The target is the mRNA interferase MazF from Actinomycetes.

Target sequence: MRGDVYRLRAPKATQGHEQRGPRYAVVVQTDRFALSTLLVAPTSTSVTPTVFRPRISLNGTTTYVLVEQTTAVNADTRLGDFAGRLEPGELTDVDAALRLVLDLR

Starting antibody Fv, numbered sequentially along each chain: VH: QVQLQQSGPRLVRPSQTLSLTCAISGDSITKRYIFWSWIRQSPSRGLEWLGRTLYFNEPWNYYAVSVKSRITVNPDTSRNQFTLQLNSVTPEDTALYYCARQTESNGSHGSNMYWGQGTLVTVSS VL: QSALTQPASVSGSPGQSITISCTGTSKDVRDLDMVSWYQQHPDKAPKVLLYDVSKRPSGVSSRFSGSKSGNTASLTISGLQAEDQADYHCSSNVSLTRYVFGGGTKLTVL

The predicted pose of the binder on its target:
């Protein structure tokens, strides 16, 4: 569901590489499509803050949604446990940032 | 050196549109990662951010919820300026209006505002 | 009803240090690092003193310092001078559509 947050698992193709990726992913894809992949925006606590990367609170921890890194993942292999759901204001901020990054009005 | 020159009428009647212009010299309205903002100041509400425009090949406008239904901010790239229009004004819109250059620098470190000198606008009959 | 709460006034004598607080919600202050401070002399436009909680632009005296703890950001002015008598405003750059100010603090130098 759009606005749901899941733990983001390391991809198997990165074996032997140091994993520095985000630990969670925000679903940004509509439920209206039954596709083999799911569009997600990863999160990180260790990036430069900007209004272009929406801030969310996840389990009492502040993190940033990297909308510019939105990607398709296989949900069965890349998404772990459900970690929470964005508040309506947080999802609105993600939407505004996505529109800017994707040049969508 | 960046300069912001404000202009516009000082007296506006209730229900009319307040319209102000901020002319920019020493920088460009089209410069990426720069917000161009409008702020107002009144004794009863203090400083109040109204909205901002960001130019990424075309304008992207962001407005405060409190005025979103009445406000328009427009860049004019040919004159290197931006305007504020606030519709349906009431005496509560009487304030000192500022334009400002707002920086989002270097991976979006600080958000500094460099302010114009302000234009006092009175809304009365 | 400013989103950020500041004391209405503070005072100090030359050479003293004073601190001005700026308190908001977790969303507006605690959970982000884009808090700024502006100095405004009478009949003048505001001028930036600090940004990103504690960073000083070039040309701002090191007597001005900033910090944040929980929901409260603080401006400290050390070695108070007569020229510091002004209004001081905090702000937070919260999101693309939300930028908020404090109610302002009048500093009197005795």
């Amino acid at each position: 569901m759009r606005g749901d947050v899941y733990r983001l698992r390391a991809p198997k193709a990165t074996q032997g590489h140091e994993q520095r990726g985000p630990r969670y992913a925000v679903v940004v894809q509509t439920d209206r499509f039954a596709l083999s992949t799911l569009l997600v925006a990863p999160t990180s606590t260790s990036v430069t803050p900007t209004v272009f990367r929406p801030r969310i609170s996840l389990n009492g921890t502040t993190t940033y949604v990297l909308v510019e890194q939105t990607t398709a993942v296989n949900a069965d292999t890349r998404l772990g446990d459900f970690a929470g759901r964005l508040e309506p204001g947080e999802l609105t901020d993600v939407d505004a940032a996505l529109r800017l990054v994707l040049d969508l009005r | 050196q960046v300069q912001l020159q404000q202009s516009g009428p000082r007296l506006v009647r209730p229900s009319q549109t307040l319209s102000l212009t901020c002319a920019i010299s020493g920088d460009s309205i089209t410069k990426r990662y720069i917000f161009w903002s409008w702020i107002r100041q009144s004794p009863s509400r203090g400083l109040e951010w109204l909205g901002r425009t960001l130019y990424f090949n075309e304008p992207w406008n962001y407005y405060a919820v409190s005025v979103k239904s009445r406000i328009t901010v427009n860049p004019d790239t040919s004159r290197n300026q931006f305007t504020l229009q606030l519709n349906s004004v009431t005496p509560e819109d009487t304030a000192l209006y500022y334009c400002a250059r707002q920086t989002e620098s270097n991976g979006s470190h600080g958000s500094n505002m460099y302010w114009g000198q302000g234009t006092l606008v009175t809304v009365s009959s | 009803q400013s989103a950020l709460t500041q004391p209405a006034s503070v005072s100090g004598s030359p050479g003293q240090s004073i601190t001005i607080s700026c308190t908001g919600t977790s969303k507006d202050v605690r959970d982000l690092d884009m808090v700024s401070w502006y100095q405004q002399h009478p009949d003048k436009a505001p001028k930036v003193l600090l940004y990103d909680v504690s960073k000083r632009p070039s040309g701002v005296s090191s007597r001005f310092s900033g910090s944040k703890s929980g929901n409260t950001a603080s401006l400290t002015i050390s070695g108070l001078q007569a020229e510091d008598q002004a209004d001081y405003h905090c702000s937070s750059n919260v999101s693309l559509t939300r930028y908020v100010f404090g109610g302002g603090t009048k500093l009197t130098v005795l």

All structures and binding effects here are computed rather than measured, and could be mistaken.

Q: Would you keep the heavy-chain G107S + H109Y mutant or drop it?

A: Drop it; predicted binding suffers. In CDR-H3, G107 only grazes target T48 and H109 has no regular partner. The mutant cannot be placed reliably, so contacts leave the loss unexplained.

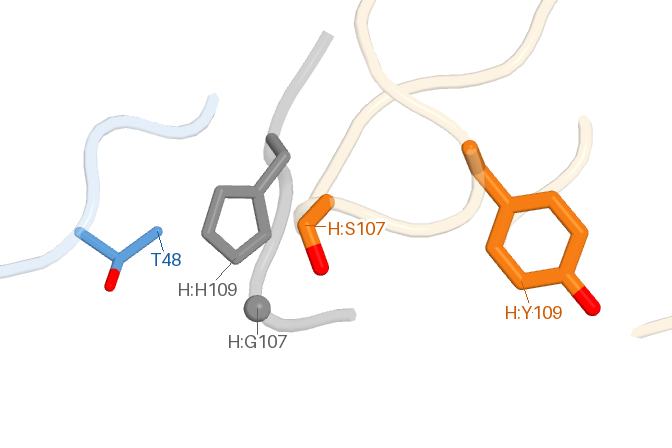
Heavy-chain G107S + H109Y laid onto the earlier pose near target T48, with old side chains gray, new ones orange and target residues blue. The close-ups each come from a single predicted structure, whose polar contacts are dashed; the text goes by what most predictions agree on, which may be fewer bonds.

Q: Could you tell me whether heavy-chain W60R + light-chain S95T improves affinity?

A: No, predicted affinity drops sharply. W60 in CDR-H2 lies against target R99, L100 and D103 through R105, while S95 in CDR-L3 just brushes target V51 and D93. The new arrangement is uncertain, but losing the broad tryptophan ring is the likelier cause.

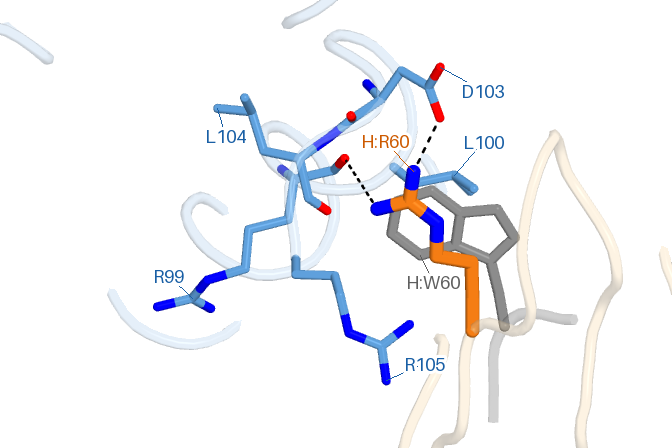
Heavy-chain W60R with target R99, L100, D103, L104 and R105.

Q: How does heavy-chain W60E + light-chain V94W affect affinity?

A: Computed affinity decreases greatly, and no dependable structure emerges. Glutamate, like arginine, probably cannot reproduce the packing of W60. V94 in CDR-L3 skims target V51 and R55, so added bulk there may also hurt.

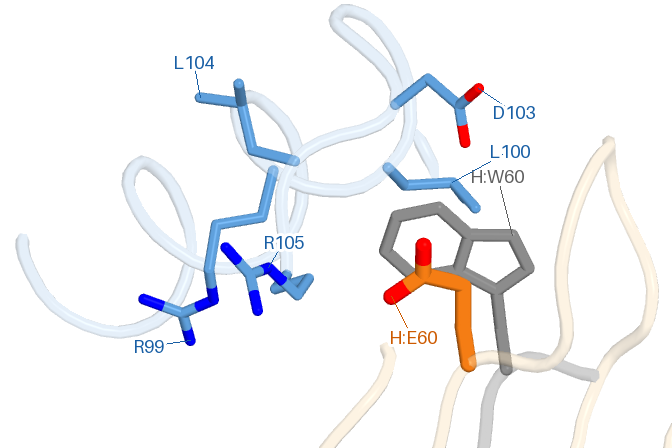
Heavy-chain W60E with target R99, L100, D103, L104 and R105.

Q: What do you predict for complex formation with heavy-chain W60R + light-chain L96F?

A: It is predicted to be disfavored. Besides removing W60, this enlarges L96 in CDR-L3, which nestles against target V51, F52 and A96. With the geometry unresolved and W60R alongside, the phenylalanine cannot be judged separately.

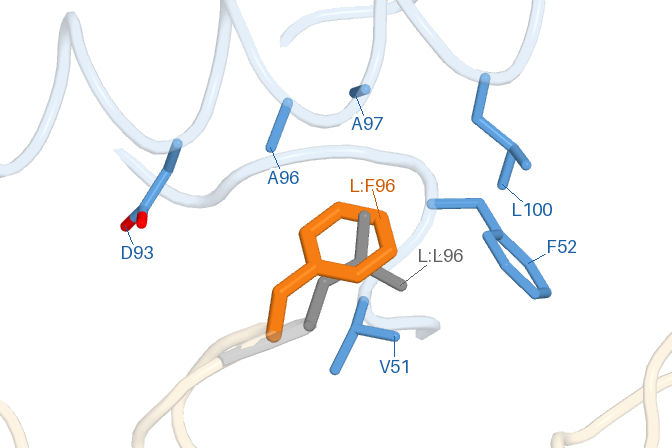
Light-chain L96F with target V51, F52, A96 and L100.

Q: If you tried heavy-chain E58I + W60D, what would you anticipate for binding?

A: A predicted decline. E58 in CDR-H2 forms a salt bridge with target R105 but sits near the like-charged target D103. Isoleucine removes that charge, and aspartate removes the W60 ring. The pose is unclear, but every mutant lacking W60 has lost ground.

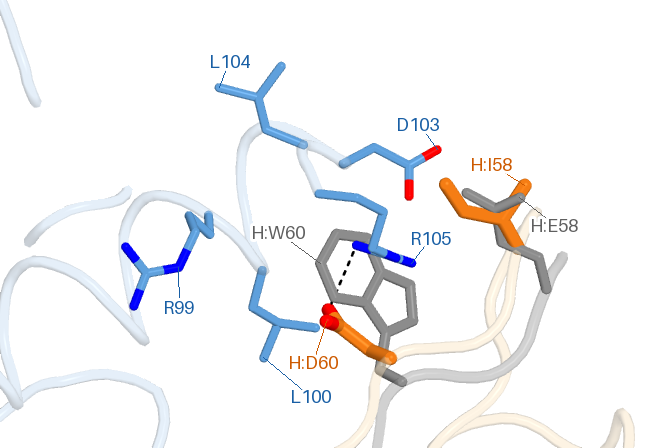
Heavy-chain E58I + W60D with target R99, L100, D103 and R105.

Q: Is light-chain K27Y + D33Y an upgrade?

A: Yes, a large predicted upgrade, and it replaces the start as the running best. In CDR-L1, position 27 trades a salt bridge with target E87 for packing against target E90. Position 33, previously unengaged, now meets target P49, R55 and Y64, all plausible partners for an aromatic ring. Heavy-chain E104 gains a hydrogen bond to target T50 and light-chain N93 reaches target V51, while light-chain L32 leaves target R55.

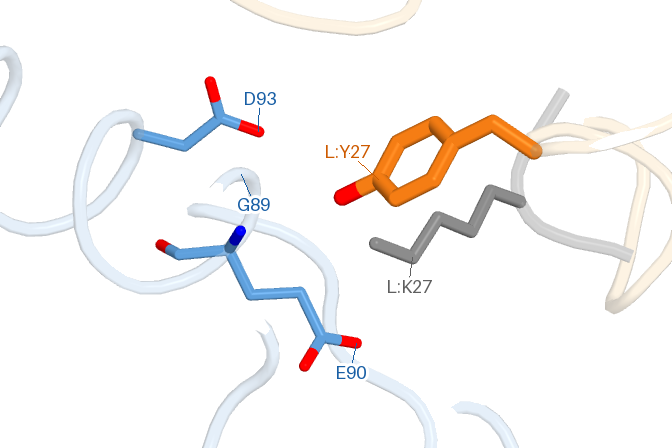
Light-chain K27Y near target G89, E90 and D93, with the old binder laid onto the new pose.

Q: Would you keep light-chain Y27K + D31S or drop it?

A: Either way; predicted binding hardly shifts, and the running best stands. Position 27 gives up target E90 and only grazes E87, while position 31 loses hydrogen bonds to target R55 and T62. These contacts seem dispensable, which points to D33Y as the source of the preceding gain.

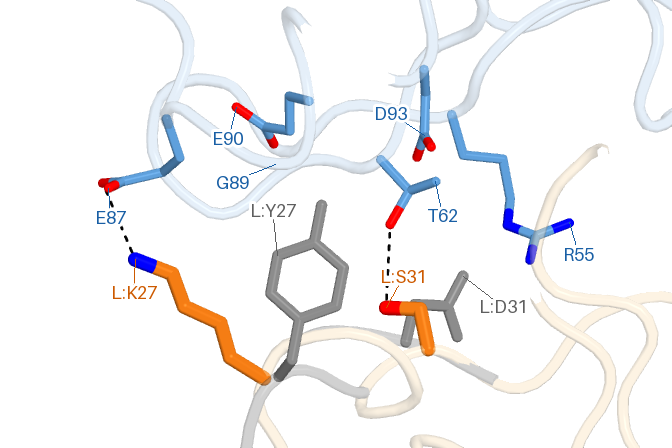
Light-chain Y27K + D31S with target R55, T62, E87 and E90.

Q: Does heavy-chain Y33R + light-chain Y33G improve affinity?

A: No, modelled affinity falls steeply. The arginine in CDR-H1 still contacts target F52, but the glycine has no side chain to reach target P49, R55 and Y64. The bond from heavy-chain E104 to target T50 also disappears. The light-chain change looks costlier, though it is not isolated.

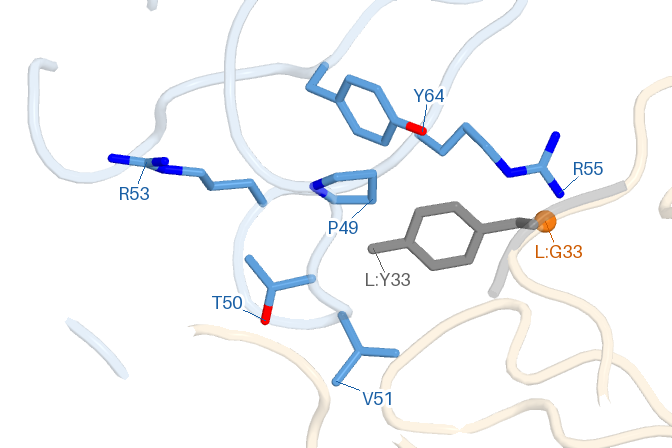
Light-chain Y33G with target P49, T50, R55 and Y64.

Q: What is the effect of heavy-chain T103G + light-chain Y33D on affinity?

A: Predicted affinity decreases greatly, with no trustworthy pose. T103 has no lasting target contact, although glycine could loosen CDR-H3. Removing the light-chain ring from target P49, R55 and Y64 again accompanies a large loss.

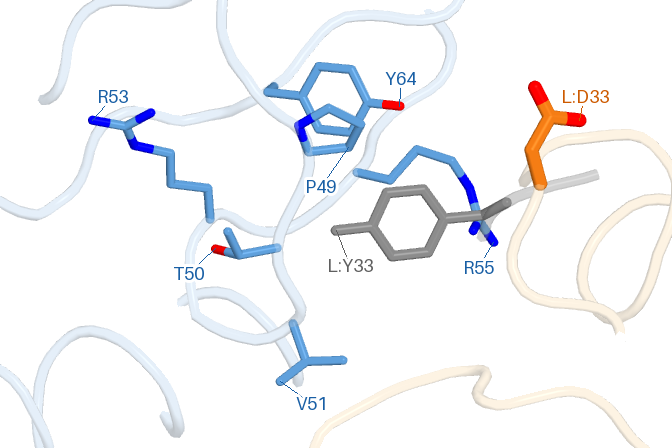
Light-chain Y33D with target P49, R55 and Y64.

Q: How would heavy-chain E104Y + light-chain T97V affect complex formation?

A: It is predicted to be strongly disfavored. E104 in CDR-H3 hydrogen-bonds to target T50 and rests against V51 and F52, whereas T97 merely brushes target D93. Tyrosine may be too bulky for the glutamate's place, but the structure is too uncertain to tell.

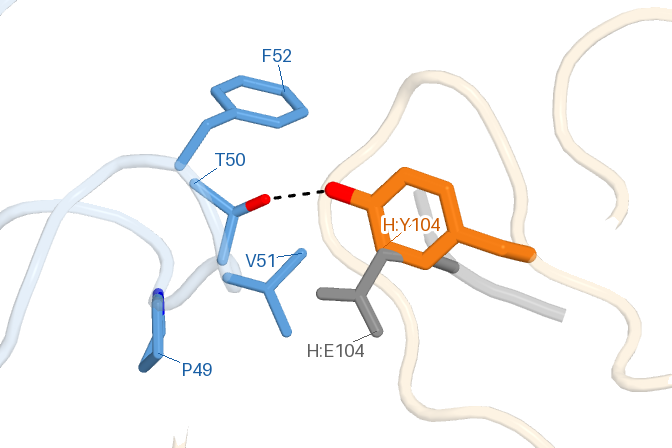
Heavy-chain E104Y with target P49, T50, V51 and F52.

Q: What would you anticipate from heavy-chain L54W + light-chain R98Y?

A: A decline in computed binding. L54 in CDR-H2 touches both target F52 and L100, while tryptophan retains only L100. Heavy-chain F35 and E104 also lose F52, and E104 its bond to target T50, suggesting that the larger ring pries this cluster open. Light-chain position 98 has no regular partner before or after.

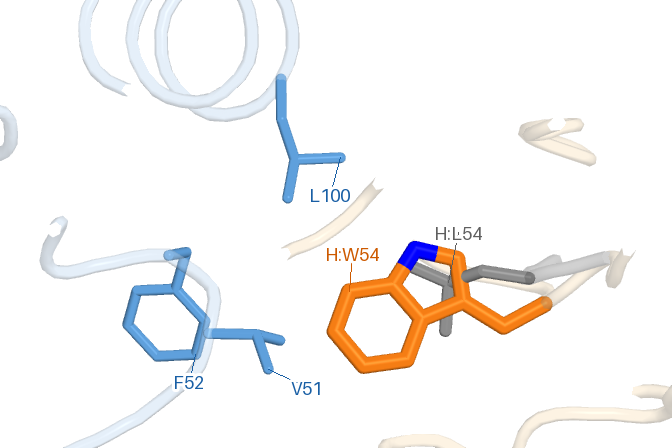
Heavy-chain L54W with target V51, F52 and L100.

Q: Is heavy-chain E58S + light-chain D31S an upgrade?

A: Yes, a predicted upgrade, and the new running best. S58 replaces the salt bridge to target R105 with a hydrogen bond. S31 releases target R55 and T62, and light-chain R30 settles against R55. D31S was part of a neutral mutant earlier, so the gain may come from removing negative charge near target D103.

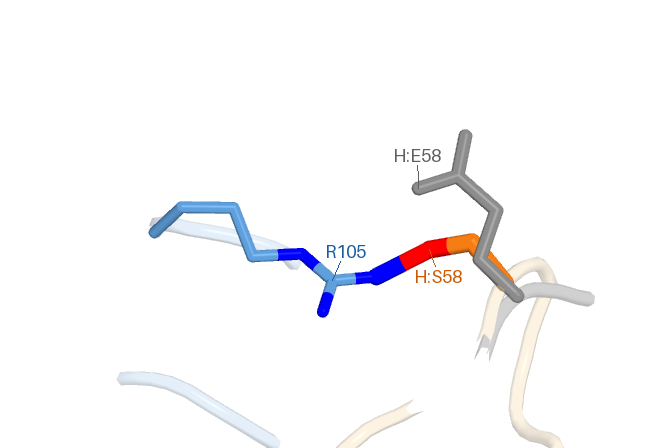
Heavy-chain E58S with target R105.

Q: Would you keep heavy-chain F56E + light-chain M34V or drop it?

A: Drop it; predicted binding suffers badly. F56 in CDR-H2 covers target L100, which glutamate scarcely reaches. M34 in CDR-L1 lies along target P49, T50 and V51, and the shorter valine loses them. Light-chain R30 also leaves target R55. Both substitutions plausibly sacrifice nonpolar packing.

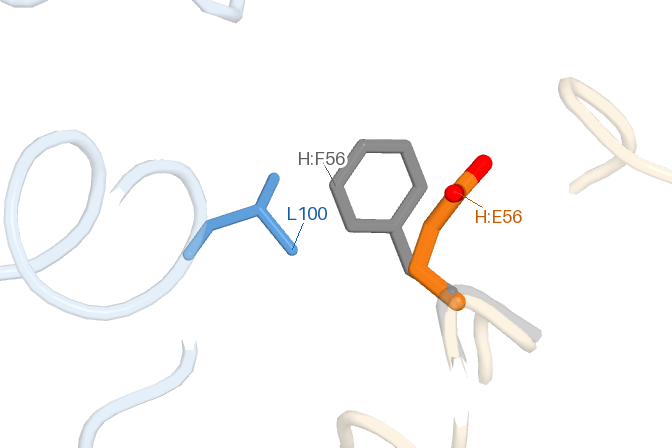
Heavy-chain F56E with target L100.

Q: Could you tell me whether heavy-chain S58R + light-chain V29W improves affinity?

A: Yes, predicted affinity improves, making this the running best. R58 exchanges the hydrogen bond to target R105 for a salt bridge with target D103, and leans on R105 despite their like charges. In CDR-L1, the unengaged V29 becomes a ring spanning target R55, I56, S57, T62 and E90, and neighboring R30 hydrogen-bonds to the backbone of target G89. These gains appear to outweigh heavy-chain P59 and W60 losing target R105, and light-chain N93 losing target V51. Neither substitution can take sole credit.

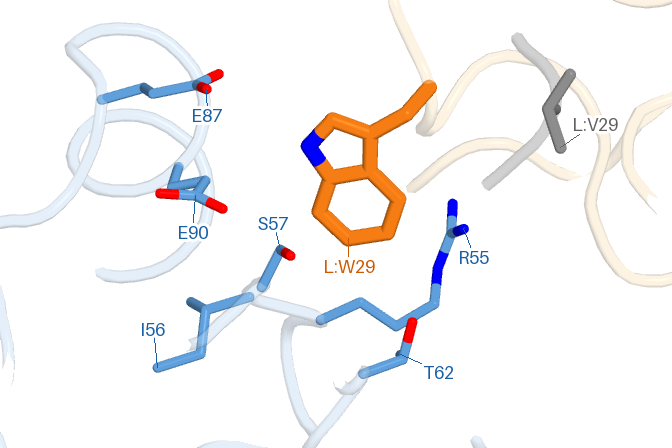
Light-chain V29W near target R55, I56, S57, T62 and E90, with the old binder laid onto the new pose.

Q: How does heavy-chain F35L + F56Y affect affinity?

A: Modelled affinity decreases greatly. F35 in CDR-H1 presses on target V51 and F52, and leucine holds neither, though light-chain L96 picks up V51. Y56 still covers target L100, so F35L is the likelier cause.

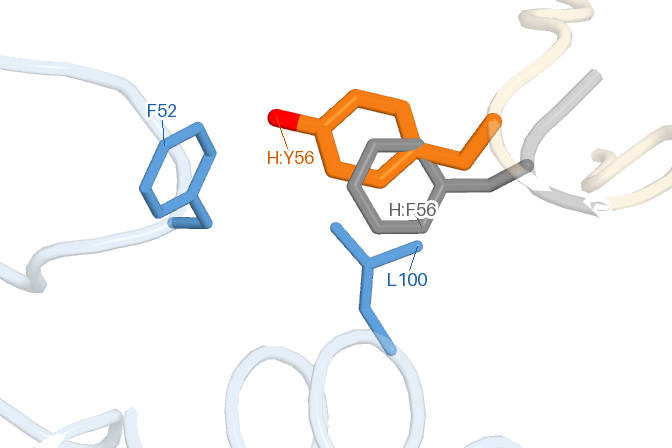
Heavy-chain F56Y with target F52 and L100.

Q: What do you predict for complex formation with light-chain L96E + T97M?

A: It is predicted to be strongly disfavored. L96 sits among nonpolar target F52, A96 and L100, probably a poor home for a charge. The pose shifts, taking E96 to target T92 and D93, while M97 makes only glancing contacts. Heavy-chain F35 and E104 lose target F52, and light-chain W29 loses target R55.

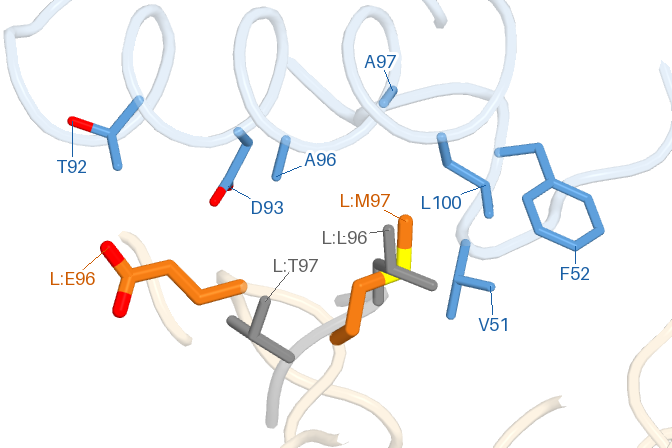
Light-chain L96E + T97M near target F52, T92, D93, A96 and L100, with the old binder laid onto the new pose.

Q: If you tried heavy-chain Y33D + S105G, what would you anticipate?

A: A large decline in predicted binding. Aspartate loses the tyrosine's contact with target F52, and glycine in CDR-H3 loses the serine's hydrogen bonds to target P49 and T50. Either loss could matter, and new contacts from light-chain S95 and L96 apparently cannot compensate.

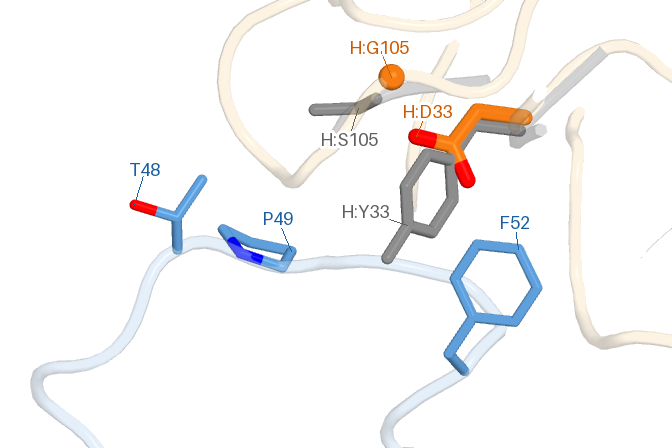
Heavy-chain Y33D + S105G with target T48, P49 and F52.

The best design overall carries heavy-chain E58R and light-chain K27Y + V29W + D31S + D33Y. It is predicted to bind far better than the start, through a confidently modelled interface.

Final sequence: VH: QVQLQQSGPRLVRPSQTLSLTCAISGDSITKRYIFWSWIRQSPSRGLEWLGRTLYFNRPWNYYAVSVKSRITVNPDTSRNQFTLQLNSVTPEDTALYYCARQTESNGSHGSNMYWGQGTLVTVSS VL: QSALTQPASVSGSPGQSITISCTGTSYDWRSLYMVSWYQQHPDKAPKVLLYDVSKRPSGVSSRFSGSKSGNTASLTISGLQAEDQADYHCSSNVSLTRYVFGGGTKLTVL

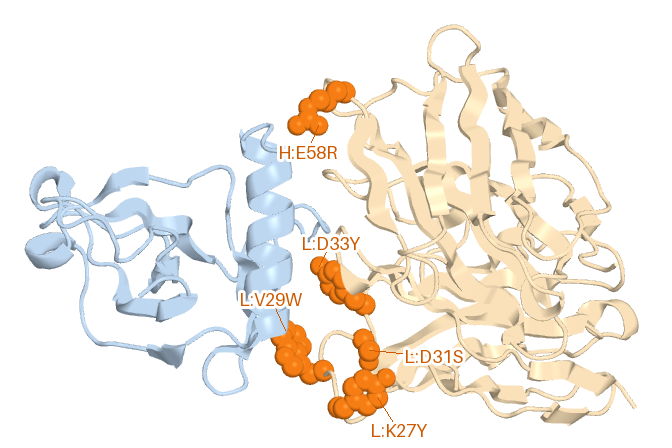
The final complex, with the target pale blue, the binder pale orange and side chains that differ from the start as orange spheres.

The predictions favor aromatic and nonpolar cover over target V51, F52 and L100, supplied by heavy-chain Y33, F35, L54, F56 and W60 and light-chain L96. Along the target loop around T50, they favor keeping polar heavy-chain E104 and S105 and the long light-chain M34. Around target R55 they favor rings at light-chain 29 and 33, and near target D103 and R105, serine or arginine over glutamate at heavy-chain 58. Light-chain 27 and 31 appear tolerant.

Because the substitutions come in pairs, these individual roles are inferences. The predictions argue against putting charges in the nonpolar cluster, stripping its rings, or enlarging heavy-chain L54 or E104.